# A minibinder on the strands of a DUF3224 protein

The surface this binder covers is a spread of β-strands, rich in aromatic side chains and bordered by charged residues and exposed backbone. It belongs to a DUF3224 domain-containing protein from Actinomycetes.

Target sequence: MTSTTGTFTVAEFNPQPYSAQVETGLPNGYVLMRKEFSGAISGTAYTQFVFAFDEQRGGTYVAMESFTGSIDGLEGTCNIAHSATATGGDRSHELVIIVPGSGTGALAGISGTGSIVIDTDGTHHLNLDYNIAS

The starting minibinder has 74 residues: KKLTKKQKEFLEFLERALEAALRFDPGIPVSSLNNLGGYKEYFEDADDDFIKEIKKIIKKMAKKLKKKNKKRKQ

Modelled complex:
Amino acid sequence: MTSTTGTFTVAEFNPQPYSAQVETGLPNGYVLMRKEFSGAISGTAYTQFVFAFDEQRGGTYVAMESFTGSIDGLEGTCNIAHSATATGGDRSHELVIIVPGSGTGALAGISGTGSIVIDTDGTHHLNLDYNIAS
Amino acid sequence: KKLTKKQKEFLEFLERALEAALRFDPGIPVSSLNNLGGYKEYFEDADDDFIKEIKKIIKKMAKKLKKKNKKRKQ
């Protein structure tokens, strides 16, 4: 188990026209993003971000990211899935998973978990705890 | 000036999506909101009124993001 970190920003944000086939109690949406990572995790990710959320009641998102770049100097690609629920000011049901089987190149065989942490200055960190099977 | 039904629906999608992203995955620094490139693909045939409304939403979200970052420093 190896722990590592990177910071990220969103470079592109492309909301998609989307009408859910079933109307629920919360508005739904779908966004395509491009993220840029710096640090020991460096590179680019393309993110599918779906949500059920409104500002007053909160909600939940689920995201699937396709990452290309370097993790601790290991070059390759992988998928990272993440989600969270927001109610009031709090976040809960947080999940970050490196999708097993998704790694290529030097990241082949990577798996693990992680977290997304926002510093008091607003900087966003992706933290990963990973293994690489051989 | 009048916005089409499709243009109004897109503006709702945009505002809703930005609010969710800022709440859940606020990796969007204020400086990057001015460079959100994806909405430009919808602008190829858009008139000035539609573009103006998009800019209002982005400006509103940039203001919200500044408030959120300021509160965190305290």
């Amino acid at each position: 188990m190896t722990s590592t970190t990177g910071t990220f920003t969103v470079a592109e944000f492309n909301p998609q026209p989307y009408s859910a086939q079933v109307e629920t109690g919360l508005p739904n949406g779908y966004v395509l993003m491009r993220k840029e990572f710096s640090g020991a995790i460096s590179g680019t990710a393309y993110t599918q971000f779906v949500f059920a959320f409104d500002e007053q009641r909160g909600g939940t998102y689920v995201a699937m990211e396709s990452f290309t770049g370097s993790i601790d100097g290991l070059e390759g690609t992988c998928n990272i899935a993440h989600s969270a629920t927001a109610t009031g000011g709090d976040r809960s049901h947080e999940l970050v998973i490196i999708v097993p089987g998704s790694g290529t190149g030097a990241l082949a065989g990577i798996s693990g978990t992680g977290s997304i942490v926002i510093d008091t200055d607003g900087t966003h960190h992706l933290n990963l705890d990973y293994n690489i099977a051989s | 000036k009048k916005l089409t039904k499709k243009q109004k629906e897109f503006l709702e999608f945009l505002e809703r999506a930005l609010e969710a992203a800022l709440r859940f995955d606020p990796g969007i620094p204020v400086s990057s909101l001015n460079n959100l490139g994806g909405y430009k693909e919808y602008f190829e045939d858009a008139d000035d009124d539609f573009i103006k409304e998009i800019k209002k939403i982005i400006k509103k979200m940039a203001k919200k993001l500044k408030k959120k970052n300021k509160k965190r420093k305290q």

The binder's first helix lies across target F13, F49, F51, F53 and Y61. The following loop and second helix run beside target T9 and V10, and the last helix reaches target I118 to D121. All structures and binding effects here are computed, not measured. Each mutant is compared with the parent sequence, meaning the best design up to that point.

## Where the first helix meets the loop

If the binder is edited by D25->Y and K73->F, it is predicted to bind about as strongly as before. Binder Y25 exchanges a salt bridge to target K35 for a hydrogen bond, and lies against target F8, M33, F49 and H124. Binder position 73 shifts from target D121 to T120. The added packing may only offset the lost charge pair and neighbouring loop contacts. Neither substitution is kept.

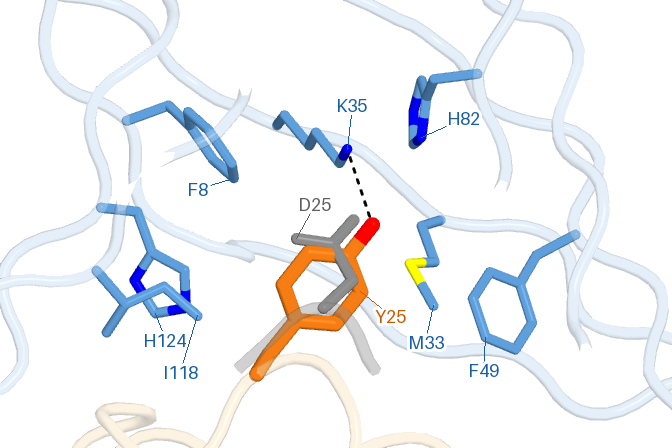
D25->Y beside target F8, M33, K35 and F49, with the old side chain gray, the new one orange and target residues blue. Only one of the repeated predictions is pictured each time, with dashes for its possible hydrogen bonds; the text follows the consensus of the predictions, so the two can differ.

Where F24->N is made, predicted affinity slips. Binder F24 nestles among target F49, F53, T60, Y61 and A84 to A86. The mutant cannot be placed reliably, so its contacts are unknown, but a small polar amide is probably a poor replacement for a ring in this largely nonpolar pocket.

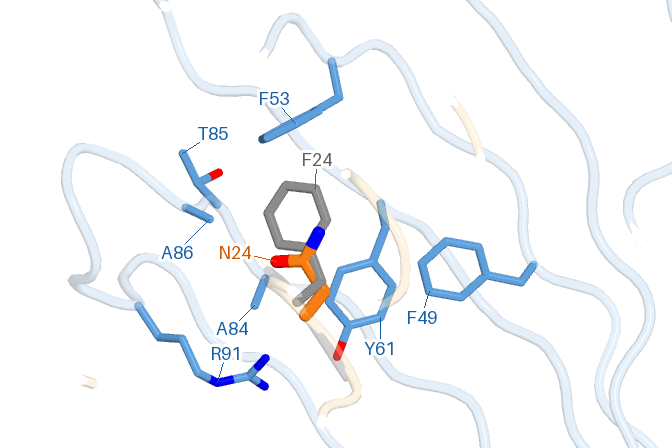
F24->N among target F49, F53, Y61 and A86.

For the binder carrying L18->H, F24->M and Y39->R, modelled association is on par with the parent sequence, which stays in place. Binder M24 still reaches target F53, T60 and Y61, and H18 meets target F13 as leucine did. Binder R39 adds a hydrogen bond to target Q16. A long nonpolar side chain may stand in for the ring, although the other substitutions could mask a cost.

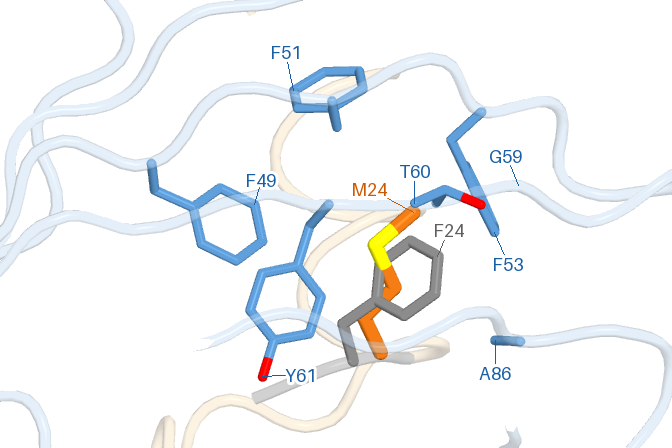
F24->M among target F51, F53, T60 and Y61.

The pair F13->E and P26->E is computed to be a probable improvement. Binder P26 rested on target I118 and H124, whereas E26 lies along target M33 and F49 and forms a salt bridge with K35, despite the nearby target E65. Binder E13 gives up the ring's contact with target P17. The new charge pair is a plausible cause, though neither substitution is tested alone. Both enter the parent sequence.

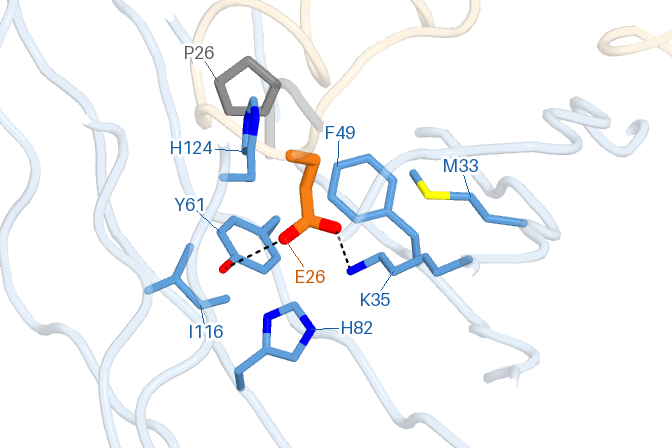
P26->E near target M33, K35, F49 and Y61.

## The aromatic face and the strand beside it

With R16->L, Y42->R and K73->R, the binder's predicted hold tightens. Binder R16 touched target P27 and hydrogen-bonded to the backbone of N28; leucine instead settles on target F51 and F53. Binder R42 gains a hydrogen bond to the target's P15 backbone, while R73 only grazes the surface. Covering aromatic rings with a nonpolar side chain may help, but the gain belongs to the set, and all three are carried forward.

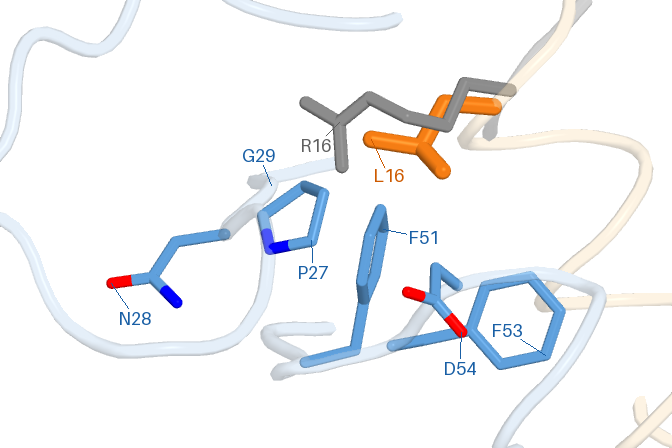
R16->L beside target P27, N28, F51 and F53.

Edited by P29->S, the binder is expected to bind more strongly. Proline leaned on target V10, whereas serine hydrogen-bonds to target T9. Elsewhere, binder D25 gains a salt bridge with target R91 and binder A20 reaches target F49, as the loop releases its backbone bonds to target H124. Both the hydroxyl and a less constrained backbone may contribute. S29 joins the parent sequence.

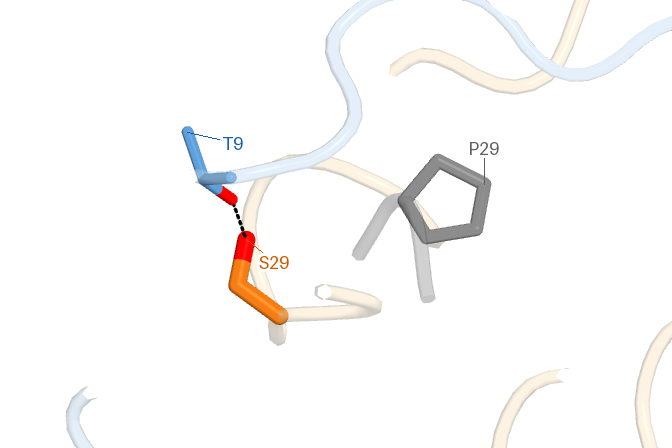
P29->S beside target T9, with the old binder laid onto the new pose.

Where E19->M and G27->N are made, computed affinity falls steeply. Binder M19 keeps glutamate's contacts with target F53 and E55, without the like charge. Binder N27 trades glycine's backbone bond to target T9 for a bond to the target's F8 backbone and presses against T9 and H124. The first helix loses packing, suggesting that the new side chain disturbs its seating.

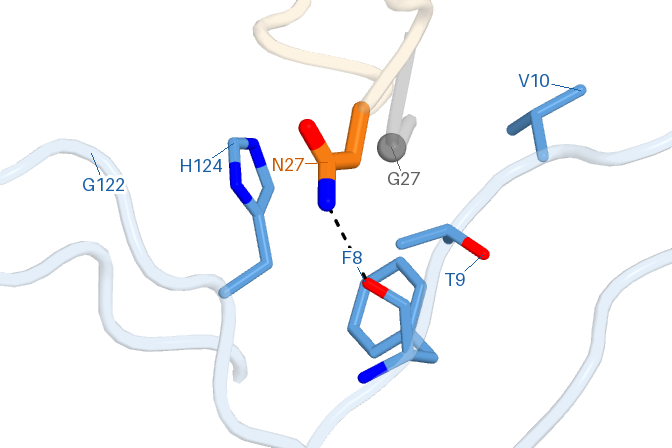
G27->N beside target F8, T9, V10 and H124.

## The pocket and the adjoining loop

For the binder carrying F24->A and S32->A, predicted association is strongly disfavored relative to the parent sequence. Binder A24 retains the backbone bond to target R91, but of the pocket lining it touches only Y61. Binder A32 loses serine's hydrogen bonds to target T9 and V10. Two separate anchors appear to weaken together.

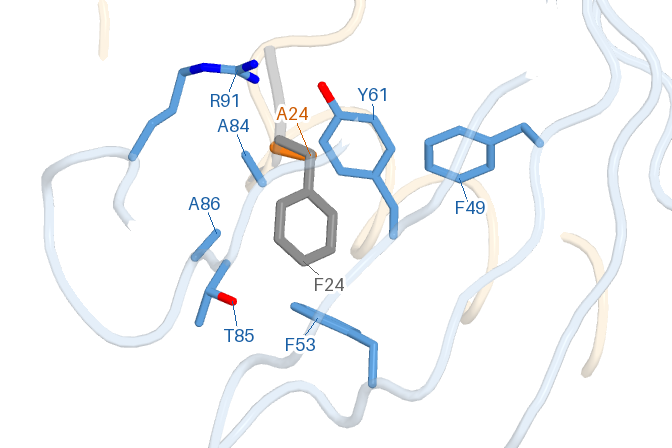
F24->A among target F53, Y61, A86 and R91.

Combining F24->A with D25->G is modelled as a probable impairment, and a large one. Alanine again leaves much of the pocket empty, while glycine gives up aspartate's salt bridge with target R91 and its packing against target I118. Glycine may also make the start of the loop harder to order.

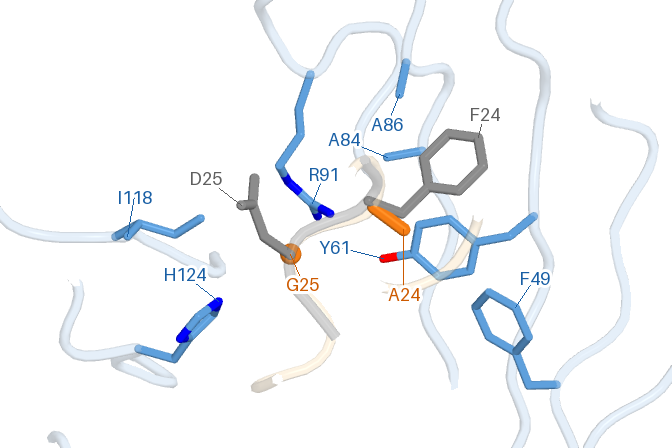
F24->A and D25->G near target F49, Y61, R91 and I118.

With D25->G, G27->N and S32->A, the computed hold loosens greatly. The salt bridge to target R91 and the hydrogen bonds of binder S32 disappear, and binder N27 again lodges against target T9 and H124. New backbone bonds form to target V10 and H124, but apparently do not repay those losses.

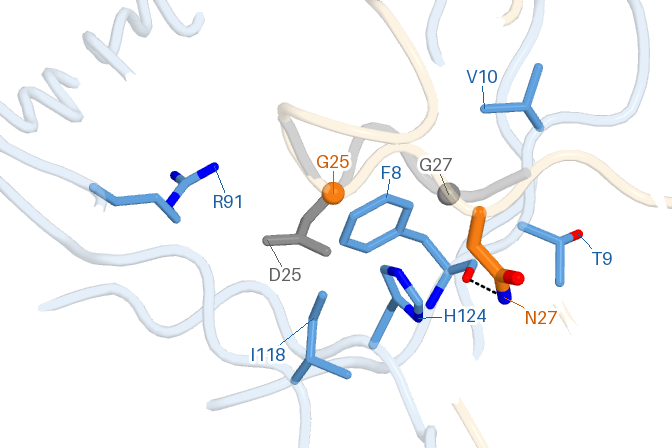
G27->N and D25->G near target T9, V10, R91 and H124.

If G27->N is the only substitution, the binder is predicted to bind far less strongly, so this change alone suffices for a large loss. Asparagine keeps the backbone pairing with target V10 and touches more of the target than glycine does, yet binder L14 leaves target F13 and binder A20 leaves target F49. Glycine probably allows a close approach or backbone shape that a side chain disrupts.

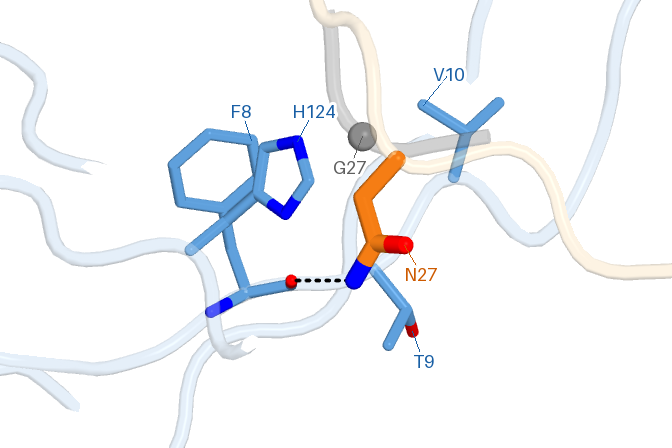
G27->N against target F8, T9, V10 and H124.

## Along the first helix and its flanks

Where L14->A, E19->M and L33->F are made, modelled affinity drops. Binder L14 covered target F13 and P15, whereas alanine scarcely reaches P15. Binder M19 keeps the same neighbours, and position 33 makes no lasting target contact in either form. Lost nonpolar coverage is a likely cause, perhaps with the loss of the salt bridge to target R91.

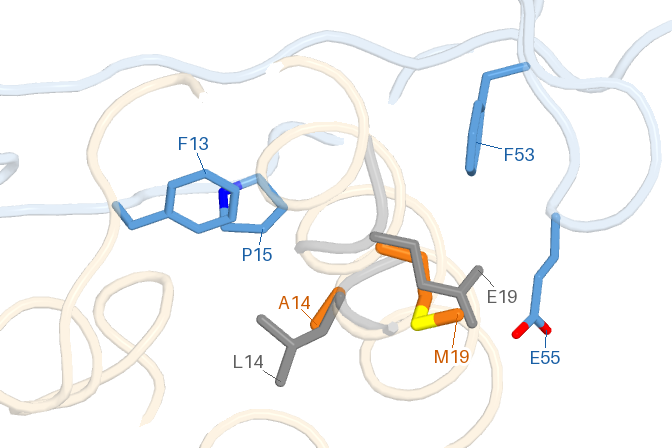
E19->M and L14->A beside target F13, P15, F53 and E55.

For the mutant carrying L16->M, E19->K and R72->W, association is predicted to be disfavored. Binder K19 turns a like-charge encounter with target E55 into a salt bridge. However, positions 16 and 19 both leave target F53, binder W72 loses target T120, and hydrogen bonds to target T9 vanish. A charge pair at the rim seems too little to compensate.

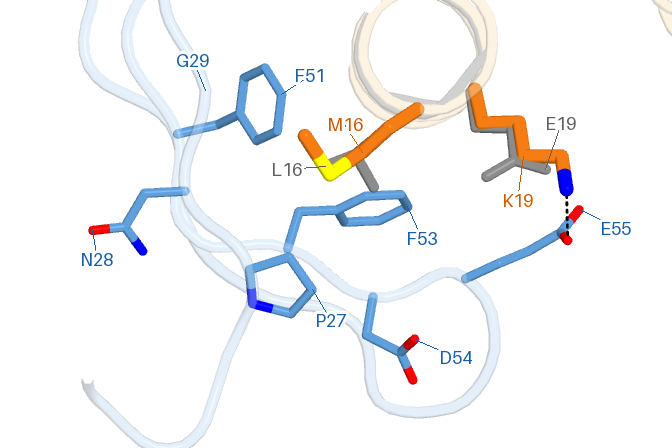
L16->M and E19->K near target P27, F51, F53 and E55.

Together, E19->M, F24->V and S29->T are computed to be a probable impairment. Binder V24 touches target F49 and Y61 but no longer spans the pocket to F53 and A86. Binder T29 retains a hydroxyl yet loses the bond to target T9, while M19 packs much as glutamate did. Short or branched side chains may fit these sites poorly, though their effects cannot be separated.

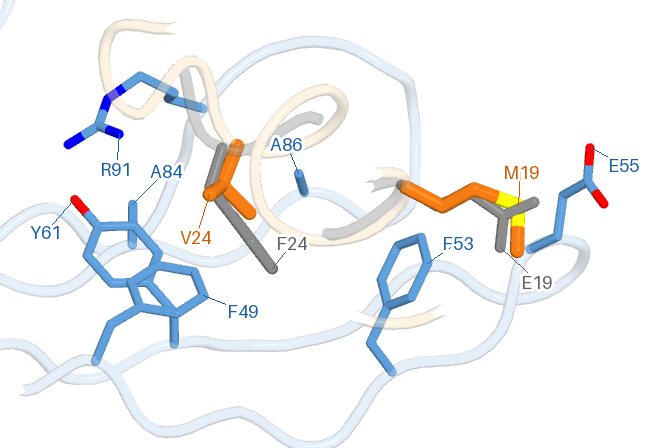
F24->V and E19->M near target F49, F53, E55 and Y61.

With F24->A alone, the expected hold loosens. The backbone bond to target R91 survives, but packing against target F53, G59, T60, T85 and A86 is gone, which points to the ring's bulk as its contribution. The loss is smaller than when S32->A or D25->G accompanies it, suggesting that those side chains matter too.

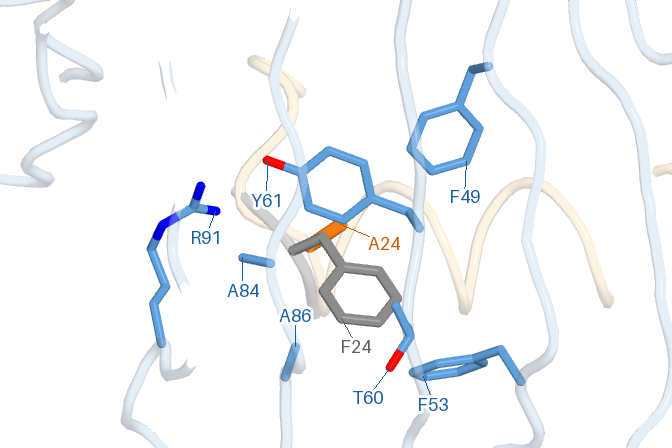
F24->A among target F49, F53, T60, Y61 and A86.

Edited by D25->G and S32->A, the binder is predicted to bind less strongly. Binder G25 cannot form the salt bridge with target R91, and A32 merely brushes target V10. Binder G27 and S29 also lose their bonds to target T9, so the loop's polar contacts seem to support one another.

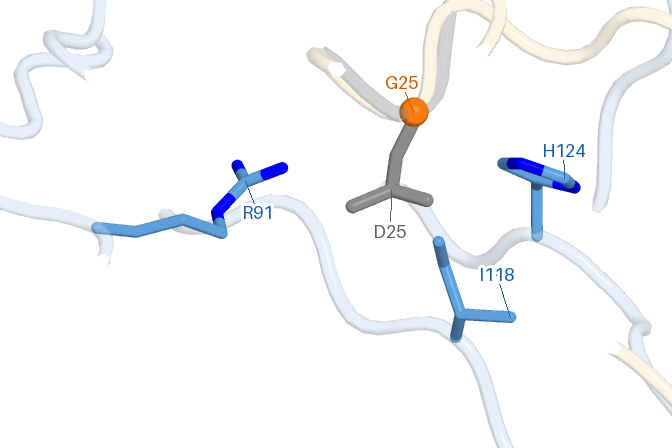
D25->G near target R91, I118 and H124.

Where L16->Y, G27->H and R73->Y are made, computed affinity falls sharply. Both tyrosines add hydrogen bonds to the target backbone, binder Y16 at target P27 and F53 and binder Y73 at target T120 to G122. Binder H27 engages target H124 but loses glycine's bond to target T9, and the first helix sheds some packing. Replacing glycine is the likeliest cause, given the result with asparagine.

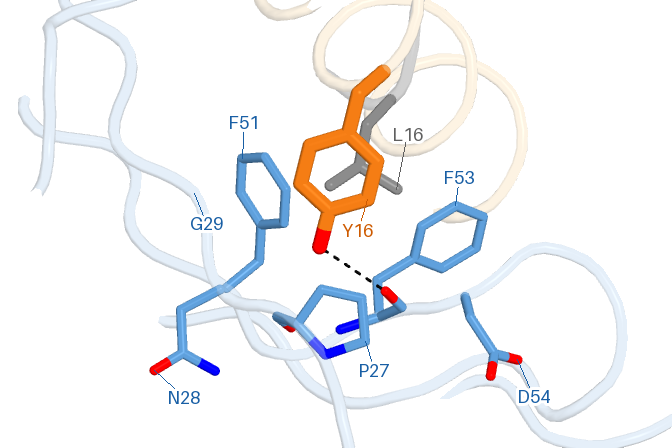
L16->Y beside target P27, N28, F51 and F53.

For the binder carrying E19->M, A20->L and I28->T, modelled association is heavily disfavored. Binder L20 meets the same target rings as alanine, F49, F51 and F53, so its extra bulk may lift the helix; consistent with this, binder M19 no longer reaches target F53. Binder T28 also gives up most of isoleucine's contact with target V10 and F13. Either crowding or lost packing could dominate.

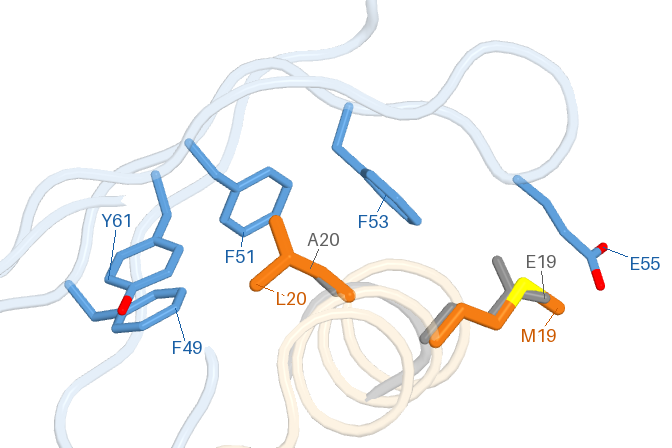
A20->L and E19->M against target F49, F51, F53 and E55.

## The interface as a whole

The best design carries F13->E, R16->L, P26->E, P29->S, Y42->R and K73->R, and is predicted to bind far more strongly than the starting design, with a confidently modelled interface.

Final sequence: KKLTKKQKEFLEELELALEAALRFDEGISVSSLNNLGGYKERFEDADDDFIKEIKKIIKKMAKKLKKKNKKRRQ

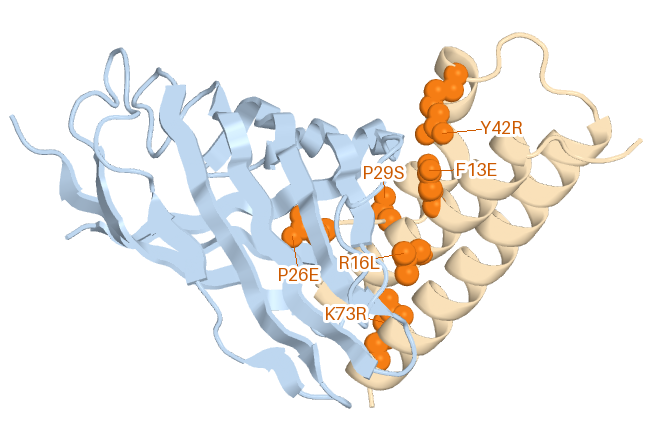
The final complex, with the target pale blue, the binder pale orange and side chains that differ from the start as orange spheres.

The predictions favor a nonpolar helix face matched in size to the target's aromatic surface: leucines at binder positions 14 and 16, a small residue at 20, and phenylalanine at 24 in the pocket by target F53 and Y61. Methionine may serve at 24, whereas designs with asparagine, alanine or valine there fare worse.

In and just beyond the binder's loop, they favor D25 and E26 facing target R91 and K35, glycine at 27 against the target strand, nonpolar I28 over target V10 and F13, and serines at 29 and 32 bonding to target T9. Single substitutions support the choices at 24, 27 and 29; the rest are inferred from combined changes.

The changes to avoid are adding a side chain at binder position 27, emptying the pocket at 24, stripping the loop's polar side chains and, probably, enlarging position 20. Extra hydrogen bonds or a salt bridge at the rim bring no predicted gain when this central fit is disturbed.